The target is the putative Se/S carrier protein-like domain-containing protein from Clostridiaceae.

Target sequence, possibly a single domain: MKNMPEEESYYIAVFESKNHALQTYQHLEGLNLQQFQIIATPCKIKAGCSYSIRFDALEDLDVLIRETKRVHKKIASVYYVERTNRIRSFKKIKII

Starting nanobody, numbered sequentially along its chain: EVQLVESGGGLVQAGGSLRLSCVASGISDTFLLAAWYRQPPGNERDWVATIKISRTRYADSVKGRFTVSRDNAKNTLYLQMNSLEPEDTATYYCWDVLNGIWGQGTLVTVSS

Computed backbone of the complex, before any changes:
Amino acid sequence: MKNMPEEESYYIAVFESKNHALQTYQHLEGLNLQQFQIIATPCKIKAGCSYSIRFDALEDLDVLIRETKRVHKKIASVYYVERTNRIRSFKKIKII
Amino acid sequence: EVQLVESGGGLVQAGGSLRLSCVASGISDTFLLAAWYRQPPGNERDWVATIKISRTRYADSVKGRFTVSRDNAKNTLYLQMNSLEPEDTATYYCWDVLNGIWGQGTLVTVSS
């Protein structure tokens, strides 16, 4: 049966501020790290307009953490996002 | 209380094999999205492998040598490590990503 809804999963990193997200993204762009995307922070996570960084593979989390530290910015939280049948679920993940 | 407990670490000669186990207690539906990480002595944590439902991904340095698997009946995540090399020496951690739980780590030492 091929009527199953498409499944999409990814990660988003929410930063301490909009400026932290934008400056970190500019740094990643300067390194040609194309696996990272700047997005609007979903309203279900944080009220108000802000930016977050999306990535699709768990292995890129350590790259993001390292590069964020190098530019003296701070990630506030990371979420696993899964979208099934137009419904998005957000699960905060615990980073060690 | 929810816990992950790794076991199977130890001292092994280069070229040898070990199987690590990560047993979950206190929850159901474990290891739907899970990962193995390792931390070599004095170095940063490295990603080793991810399993999501039935799909697996591996770090380039371990492809063809390591295999992650899951036994749902036993709530256990496994890491089969073959053709071990001294650079595989590290503390290995399992992570149940969706349940937000890390294990305590098990030390693997590979000698020449």

All structures and binding effects here are predictions from modelled interfaces, not measurements.

## Variant 1: Leu32 and Arg57

The predicted effect on binding of mutating the binder's Leu32 to Lys and Arg57 to Lys is a large improvement over the start. Position 32 makes no lasting target contact before or after. Lys57 keeps arginine's salt bridge to target Glu59 and also packs against it, while binder Arg45 gains packing on target Asp62. Both mutations are carried forward as the running best.

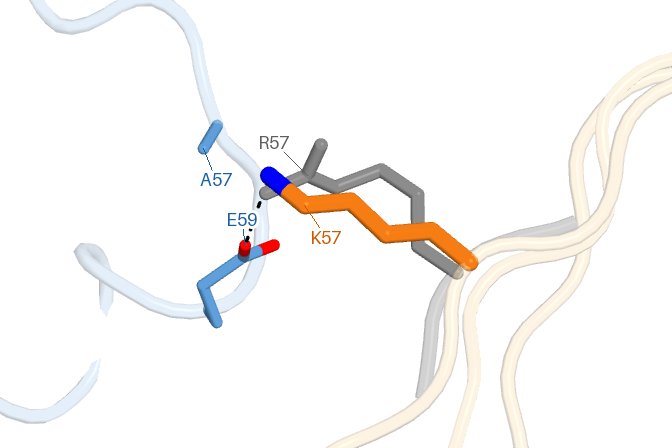
Arg57 to Lys beside target Ala57 and Glu59, with the old side chain gray, the new one orange and target residues blue. Dashes in these pictures mark polar contacts in a single prediction; only those that persist from model to model count as bonds in the text.

## Variant 2: Lys57

The likely effect of returning Lys57 to Arg is that binding gets neither stronger nor weaker. Packing against target Glu59 disappears, but either positive side chain supplies the salt bridge. This points to binder Lys32 as the source of the earlier gain, although its contacts do not explain why. Lys57 stays.

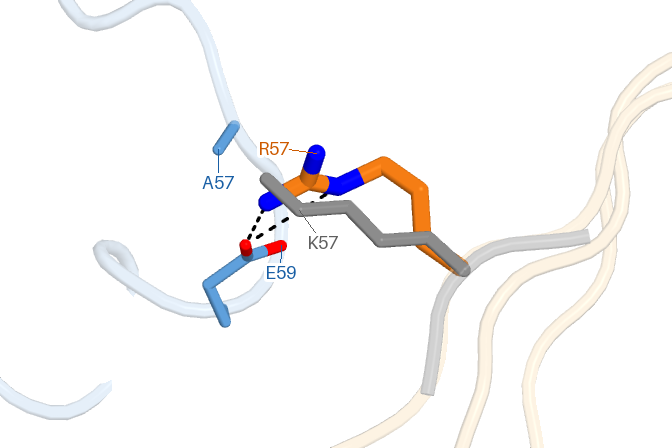
Lys57 to Arg beside target Ala57 and Glu59.

## Variant 3: Leu33 and Lys57

On this prediction, Leu33 to Ser with Lys57 to Leu would make binding much weaker. No reliable binding arrangement emerges. In the running best, Leu33 lies against target Tyr80 and Lys57 pairs with target Glu59. Serine offers less hydrophobic surface and leucine has no charge, so either mutation could be responsible.

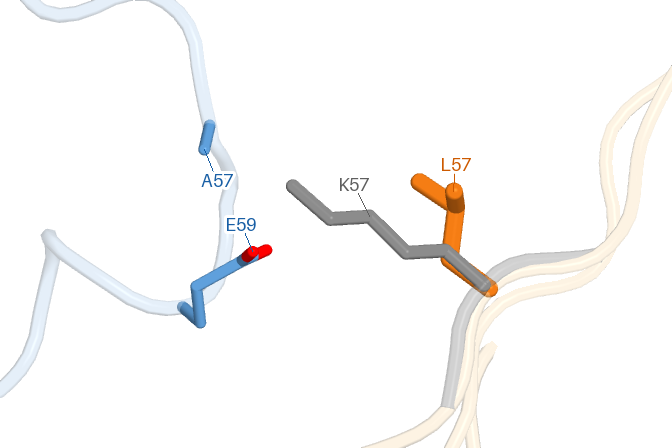
Lys57 to Leu, overlaid on the earlier pose, near target Ala57 and Glu59.

## Variant 4: Lys52 and Leu98

The computed binding call for Lys52 to Gly with Leu98 to Gln is a large loss. Lys52 hydrogen-bonds to target Ser9 and Tyr80 and forms a salt bridge with Glu82; glycine keeps none of these. Leu98 packs against target Tyr80 and makes a backbone hydrogen bond with Lys91, whereas Gln98 bonds to target Gln26 in a different pose. Removing both partners of Tyr80 may dislodge the binder.

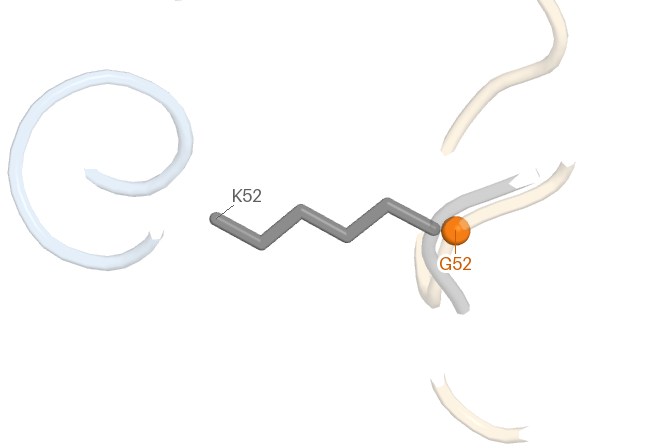
Lys52 to Gly, with the old binder overlaid on the new pose and no target residue close enough to draw.

## Variant 5: Thr50 and Val97

Judged against the running best, the predicted effect of Thr50 to Ile with Val97 to Ala is a large reduction in binding. Thr50 only grazes target Leu58 and Glu59, while Val97 rests on target Ile93. Alanine might cover that hydrophobic side chain poorly, but the variant cannot be placed confidently, and this pair alone cannot separate the two effects.

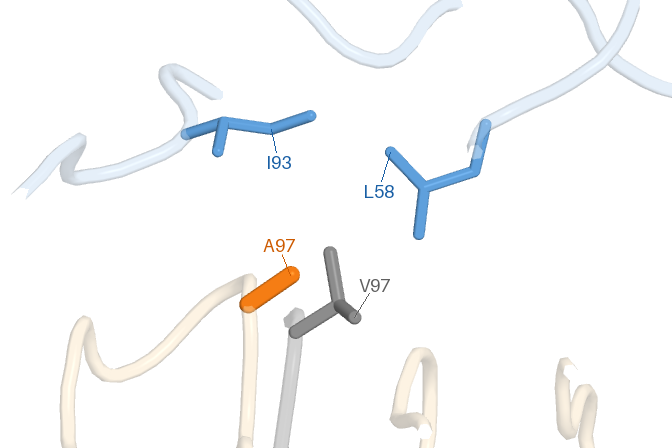
Val97 to Ala near target Leu58 and Ile93.

## Variant 6: Thr50

Thr50 to Ile alone is expected to make binding much weaker. Isoleucine presses against target Leu58 and Glu59, and binder Tyr37 gains contact with target Asp62. However, binder Asp46 now approaches that same negative residue, binder Arg45 stops packing on it, and binder Lys52 loses its bonds to target Tyr80 and Glu82. The added bulk seems to disturb polar pairings across the interface.

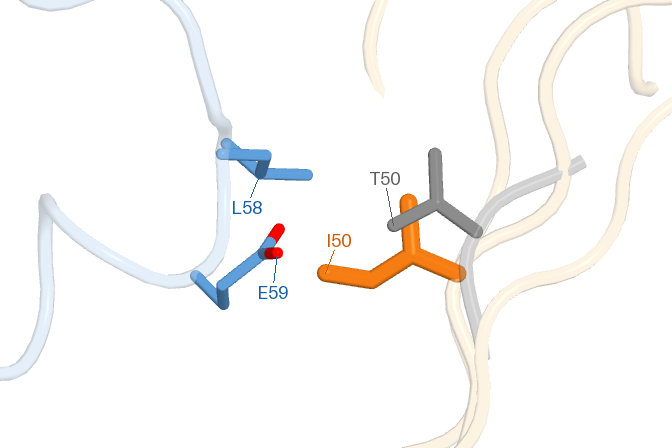
Thr50 to Ile beside target Leu58 and Glu59.

## Variant 7: Val97

On this prediction, Val97 to Tyr would weaken binding greatly. Valine's contact with target Ile93 gives way to an uncertain pose. A long aromatic side chain with a polar tip may not fit where the compact valine sits.

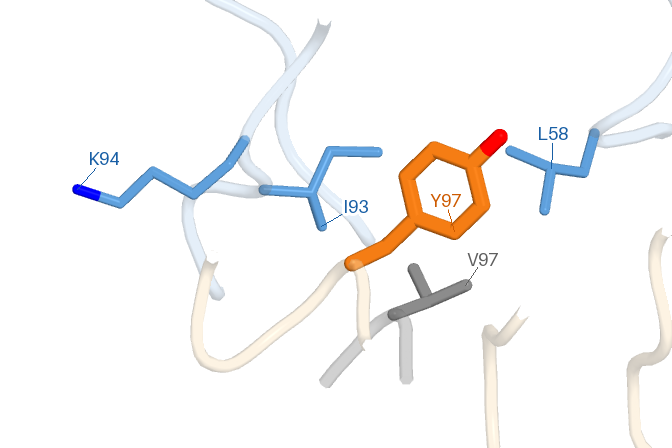
Val97 to Tyr near target Leu58, Ile93 and Lys94.

## Variant 8: Lys52 and Gly100

The modelled binding call for Lys52 to Tyr with Gly100 to Leu is a large loss. Tyrosine removes the charge that pairs with target Glu82, and leucine adds bulk where glycine just brushes target Lys94. Without a dependable pose, both remain possible causes.

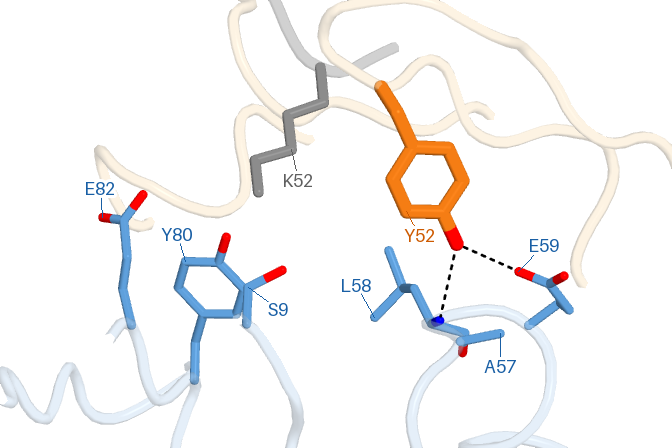
Lys52 to Tyr with target Ser9, Ala57, Leu58, Glu59, Tyr80 and Glu82.

## Variant 9: Gly100

The predicted effect of Gly100 to Ser on binding is an improvement. Serine turns a glancing contact with target Lys94 into packing and a hydrogen bond to its backbone, suggesting that a small polar residue suits this spot. Binder Arg45 shifts its hydrogen bond from the backbone of target Ile96 to that of Ile95, which binder Trp95 now also contacts. Ser100 joins the running best.

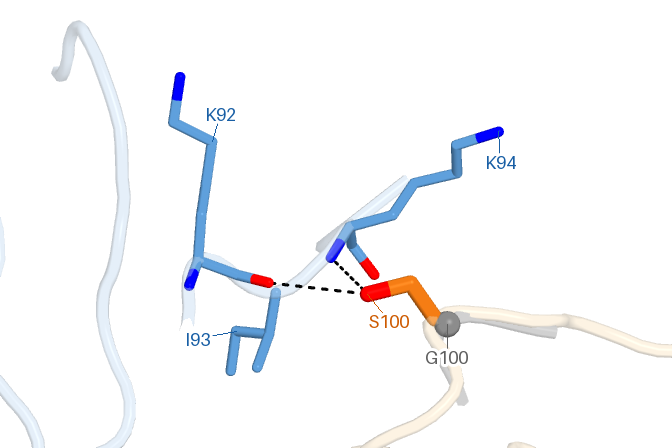
Gly100 to Ser beside target Lys92, Ile93 and Lys94.

## Variant 10: Trp95

The expected effect of Trp95 to Tyr is that binding gets weaker. Tyrosine keeps the hydrogen bond to the backbone of target Lys94 but loses tryptophan's packing on target Leu58, Leu61, Ile93 and Ile95. Binder Arg45 and Trp102 also lose their hydrogen bonds to the target backbone, so the cost may lie in unsettling those residues.

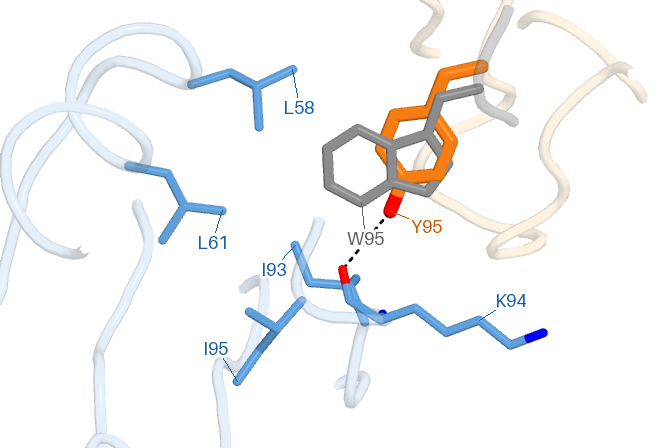
Trp95 to Tyr among target Leu58, Leu61, Ile93, Lys94 and Ile95.

## Variant 11: Ser100

As modelled, Ser100 to Tyr would make binding far weaker. The binder no longer has a well-defined placement. Tyrosine also carries a hydroxyl, but its ring probably prevents the close approach to target Lys94 that serine allows.

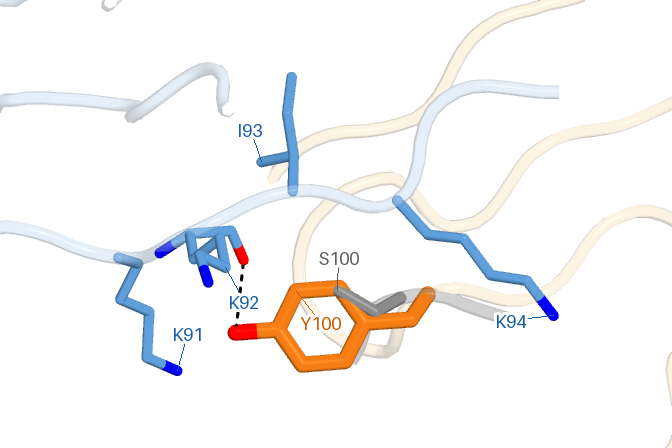
Ser100 to Tyr near target Lys91, Lys92, Ile93 and Lys94.

## Variant 12: Leu33 and Leu98

For Leu33 to Ala with Leu98 to Pro, the prediction is a large loss of binding. Both leucines lie against target Tyr80, and no convincing complex emerges without them. The replacements offer less surface to that ring, and proline may also upset the backbone hydrogen bond with target Lys91. Neither mutation can be singled out.

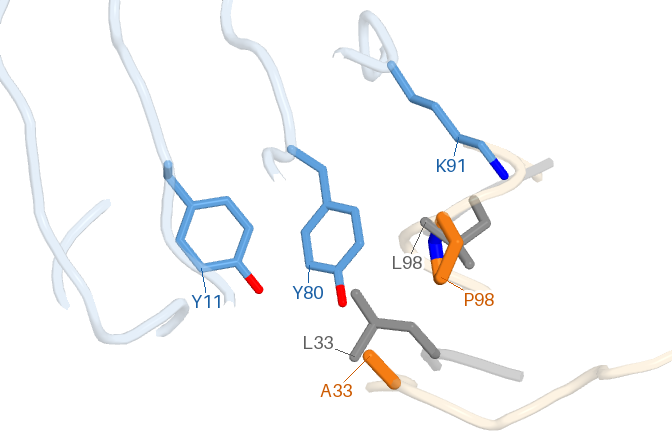
Leu98 to Pro and Leu33 to Ala near target Tyr11, Tyr80 and Lys91.

## Variant 13: Trp95

Judged against the running best, the computed effect of Trp95 to Gly on binding is an improvement. Glycine gives up all of tryptophan's target contacts, but binder Tyr37 now packs against target Ile95 and Ile96, and binder Arg45 against Ile95. Removing the ring may let this target segment settle onto the nanobody framework, which tyrosine at position 95 would still obstruct. Gly95 is carried forward.

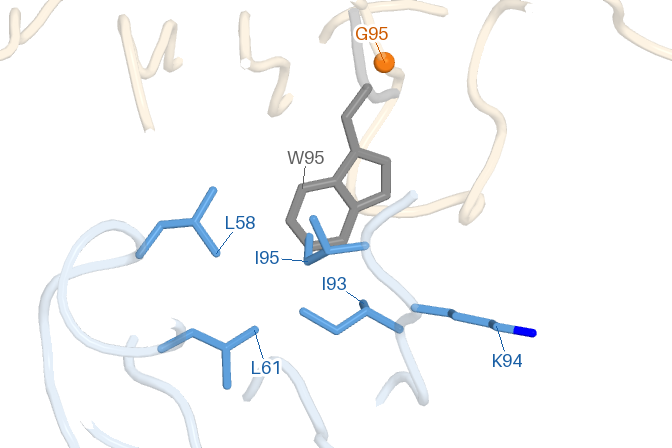
Trp95 to Gly among target Leu58, Leu61, Ile93, Lys94 and Ile95.

## Variant 14: Val97 and Asn99

With Val97 to Ile and Asn99 to Ser, predicted binding gets neither stronger nor weaker. Isoleucine retains contact with target Ile93 and reaches Leu58, while serine drops a marginal contact with target Lys91. A slightly larger aliphatic residue appears tolerated, but neither mutation is kept.

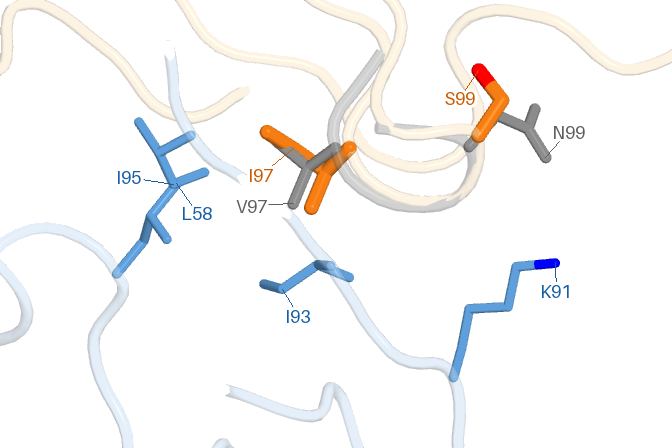
Val97 to Ile and Asn99 to Ser near target Leu58, Lys91, Ile93 and Ile95.

## Variant 15: Leu33

On this prediction, Leu33 to Glu would make binding much weaker. Glutamate trades packing on target Tyr80 for a hydrogen bond to target Tyr11. Binder Val97 slips from target Ile93 to Leu58, and binder Arg45 loses its bond to the target backbone. The new hydrogen bond probably cannot repay the cost of placing a charge at a hydrophobic contact.

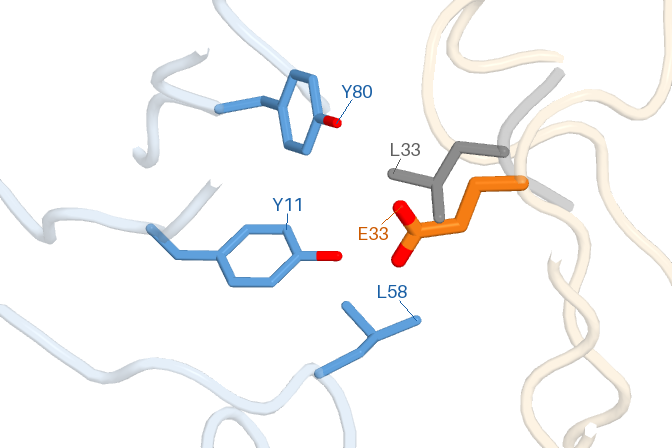
Leu33 to Glu beside target Tyr11, Leu58 and Tyr80.

## Variant 16: Lys52 and Ser100

The computed binding call for Lys52 to Phe with Ser100 to Glu is a large loss. In the running best, these positions hydrogen-bond to target Ser9 and the backbone of target Lys94, respectively. Phenylalanine's ring cannot replace the first bond, and glutamate may be too long for the second. The pose is unresolved, as is each mutation's share.

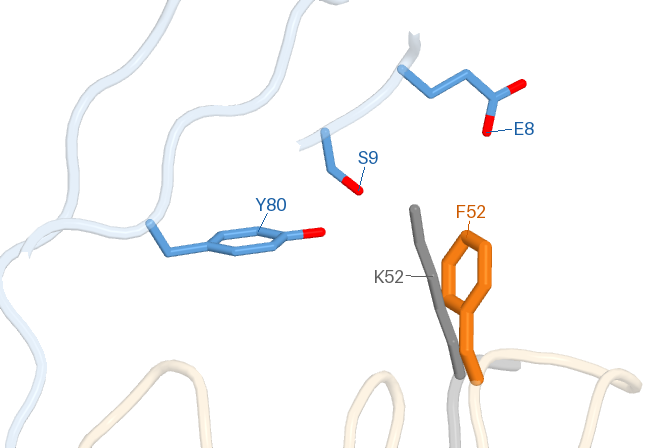
Lys52 to Phe, overlaid on the earlier pose, near target Glu8, Ser9 and Tyr80.

## Variant 17: Asn99

The predicted effect of Asn99 to Gln on binding is neutral. Asparagine only skims target Lys91 and glutamine finds no lasting partner, so little seems to depend on this side chain. Asn99 stays.

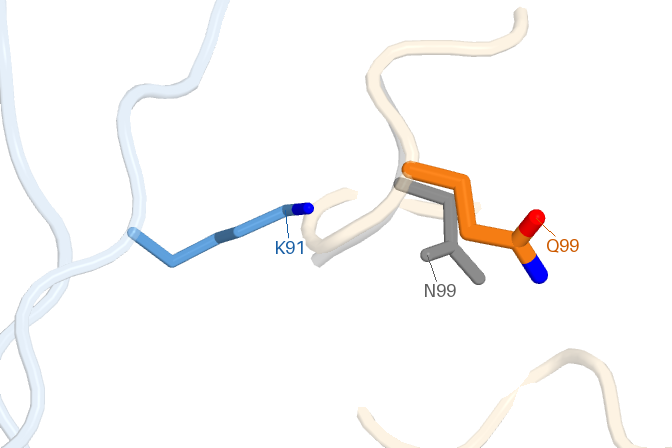
Asn99 to Gln near target Lys91.

## Variant 18: Arg55

Arg55 to Ser is expected to leave binding neither stronger nor weaker. Neither residue holds a contact with the target, which probably makes the charge dispensable. Binder Val97 gains packing on target Ile95 without evident benefit, and the running best stands.

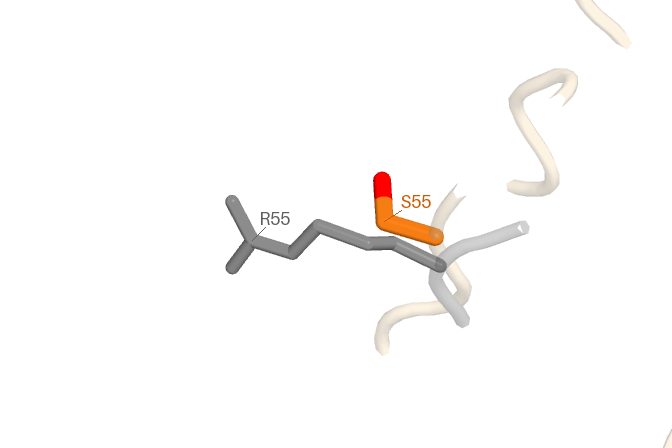
Arg55 to Ser, with no target residue close enough to draw.

## Variant 19: Val97

As modelled, Val97 to Phe would make binding far weaker. The ring contacts target Leu58 as well as Ile93, but binder Tyr37 loses its packing on target Ile95. Binder Arg45 also loses its packing on target Asp62 and its bond to the Ile95 backbone. Since tyrosine also fares poorly here, aromatic bulk is a likelier problem than the hydroxyl.

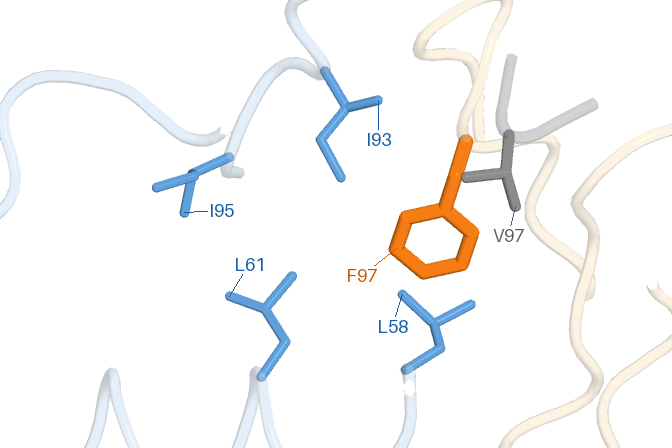
Val97 to Phe among target Leu58, Leu61, Ile93 and Ile95.

## What the predictions favor

The best design overall combines Leu32 to Lys, Arg57 to Lys, Trp95 to Gly and Gly100 to Ser. It has a confidently modelled interface and is predicted to bind far better than the start.

Final sequence: EVQLVESGGGLVQAGGSLRLSCVASGISDTFKLAAWYRQPPGNERDWVATIKISRTKYADSVKGRFTVSRDNAKNTLYLQMNSLEPEDTATYYCGDVLNSIWGQGTLVTVSS

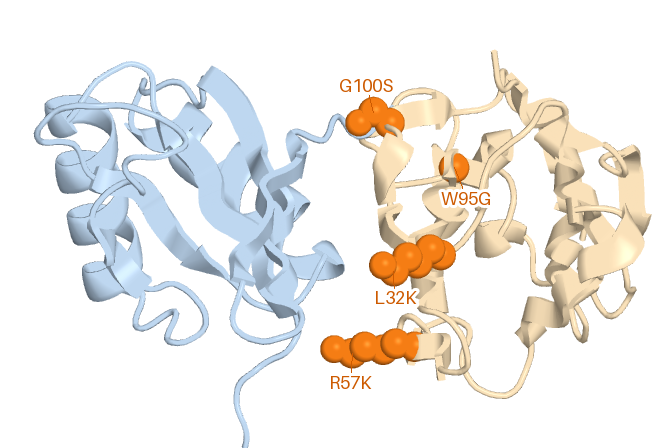
The final complex, with the target pale blue, the binder pale orange and side chains that differ from the start as orange spheres.

The predictions favor a binder that holds the target's terminal segment, Ile93 to Ile96, through hydrophobic packing and hydrogen bonds to its backbone. Binder Tyr37, Arg45, Tyr93 and Trp102 line this segment, supported by glycine at 95, a compact aliphatic residue at 97 and a small polar serine at 100.

Elsewhere, they favor binder leucines at 33 and 98 against target Tyr80, lysine at 52 near target Ser9, and positive side chains at 45 and 57 facing target Asp62 and Glu59. Binder positions 52 and 98 are tested only in paired mutations, and the case for Arg45 and the framework aromatics rests on contacts alone. Binder Lys32 appears helpful for reasons the contacts leave open, while positions 55 and 99 tolerate the changes tried.

The predictions disfavor glutamate at binder position 33, isoleucine at 50, tyrosine at 95 or 100, and aromatic rings at 97. Against this target, a larger side chain can add contacts of its own while displacing more useful ones nearby.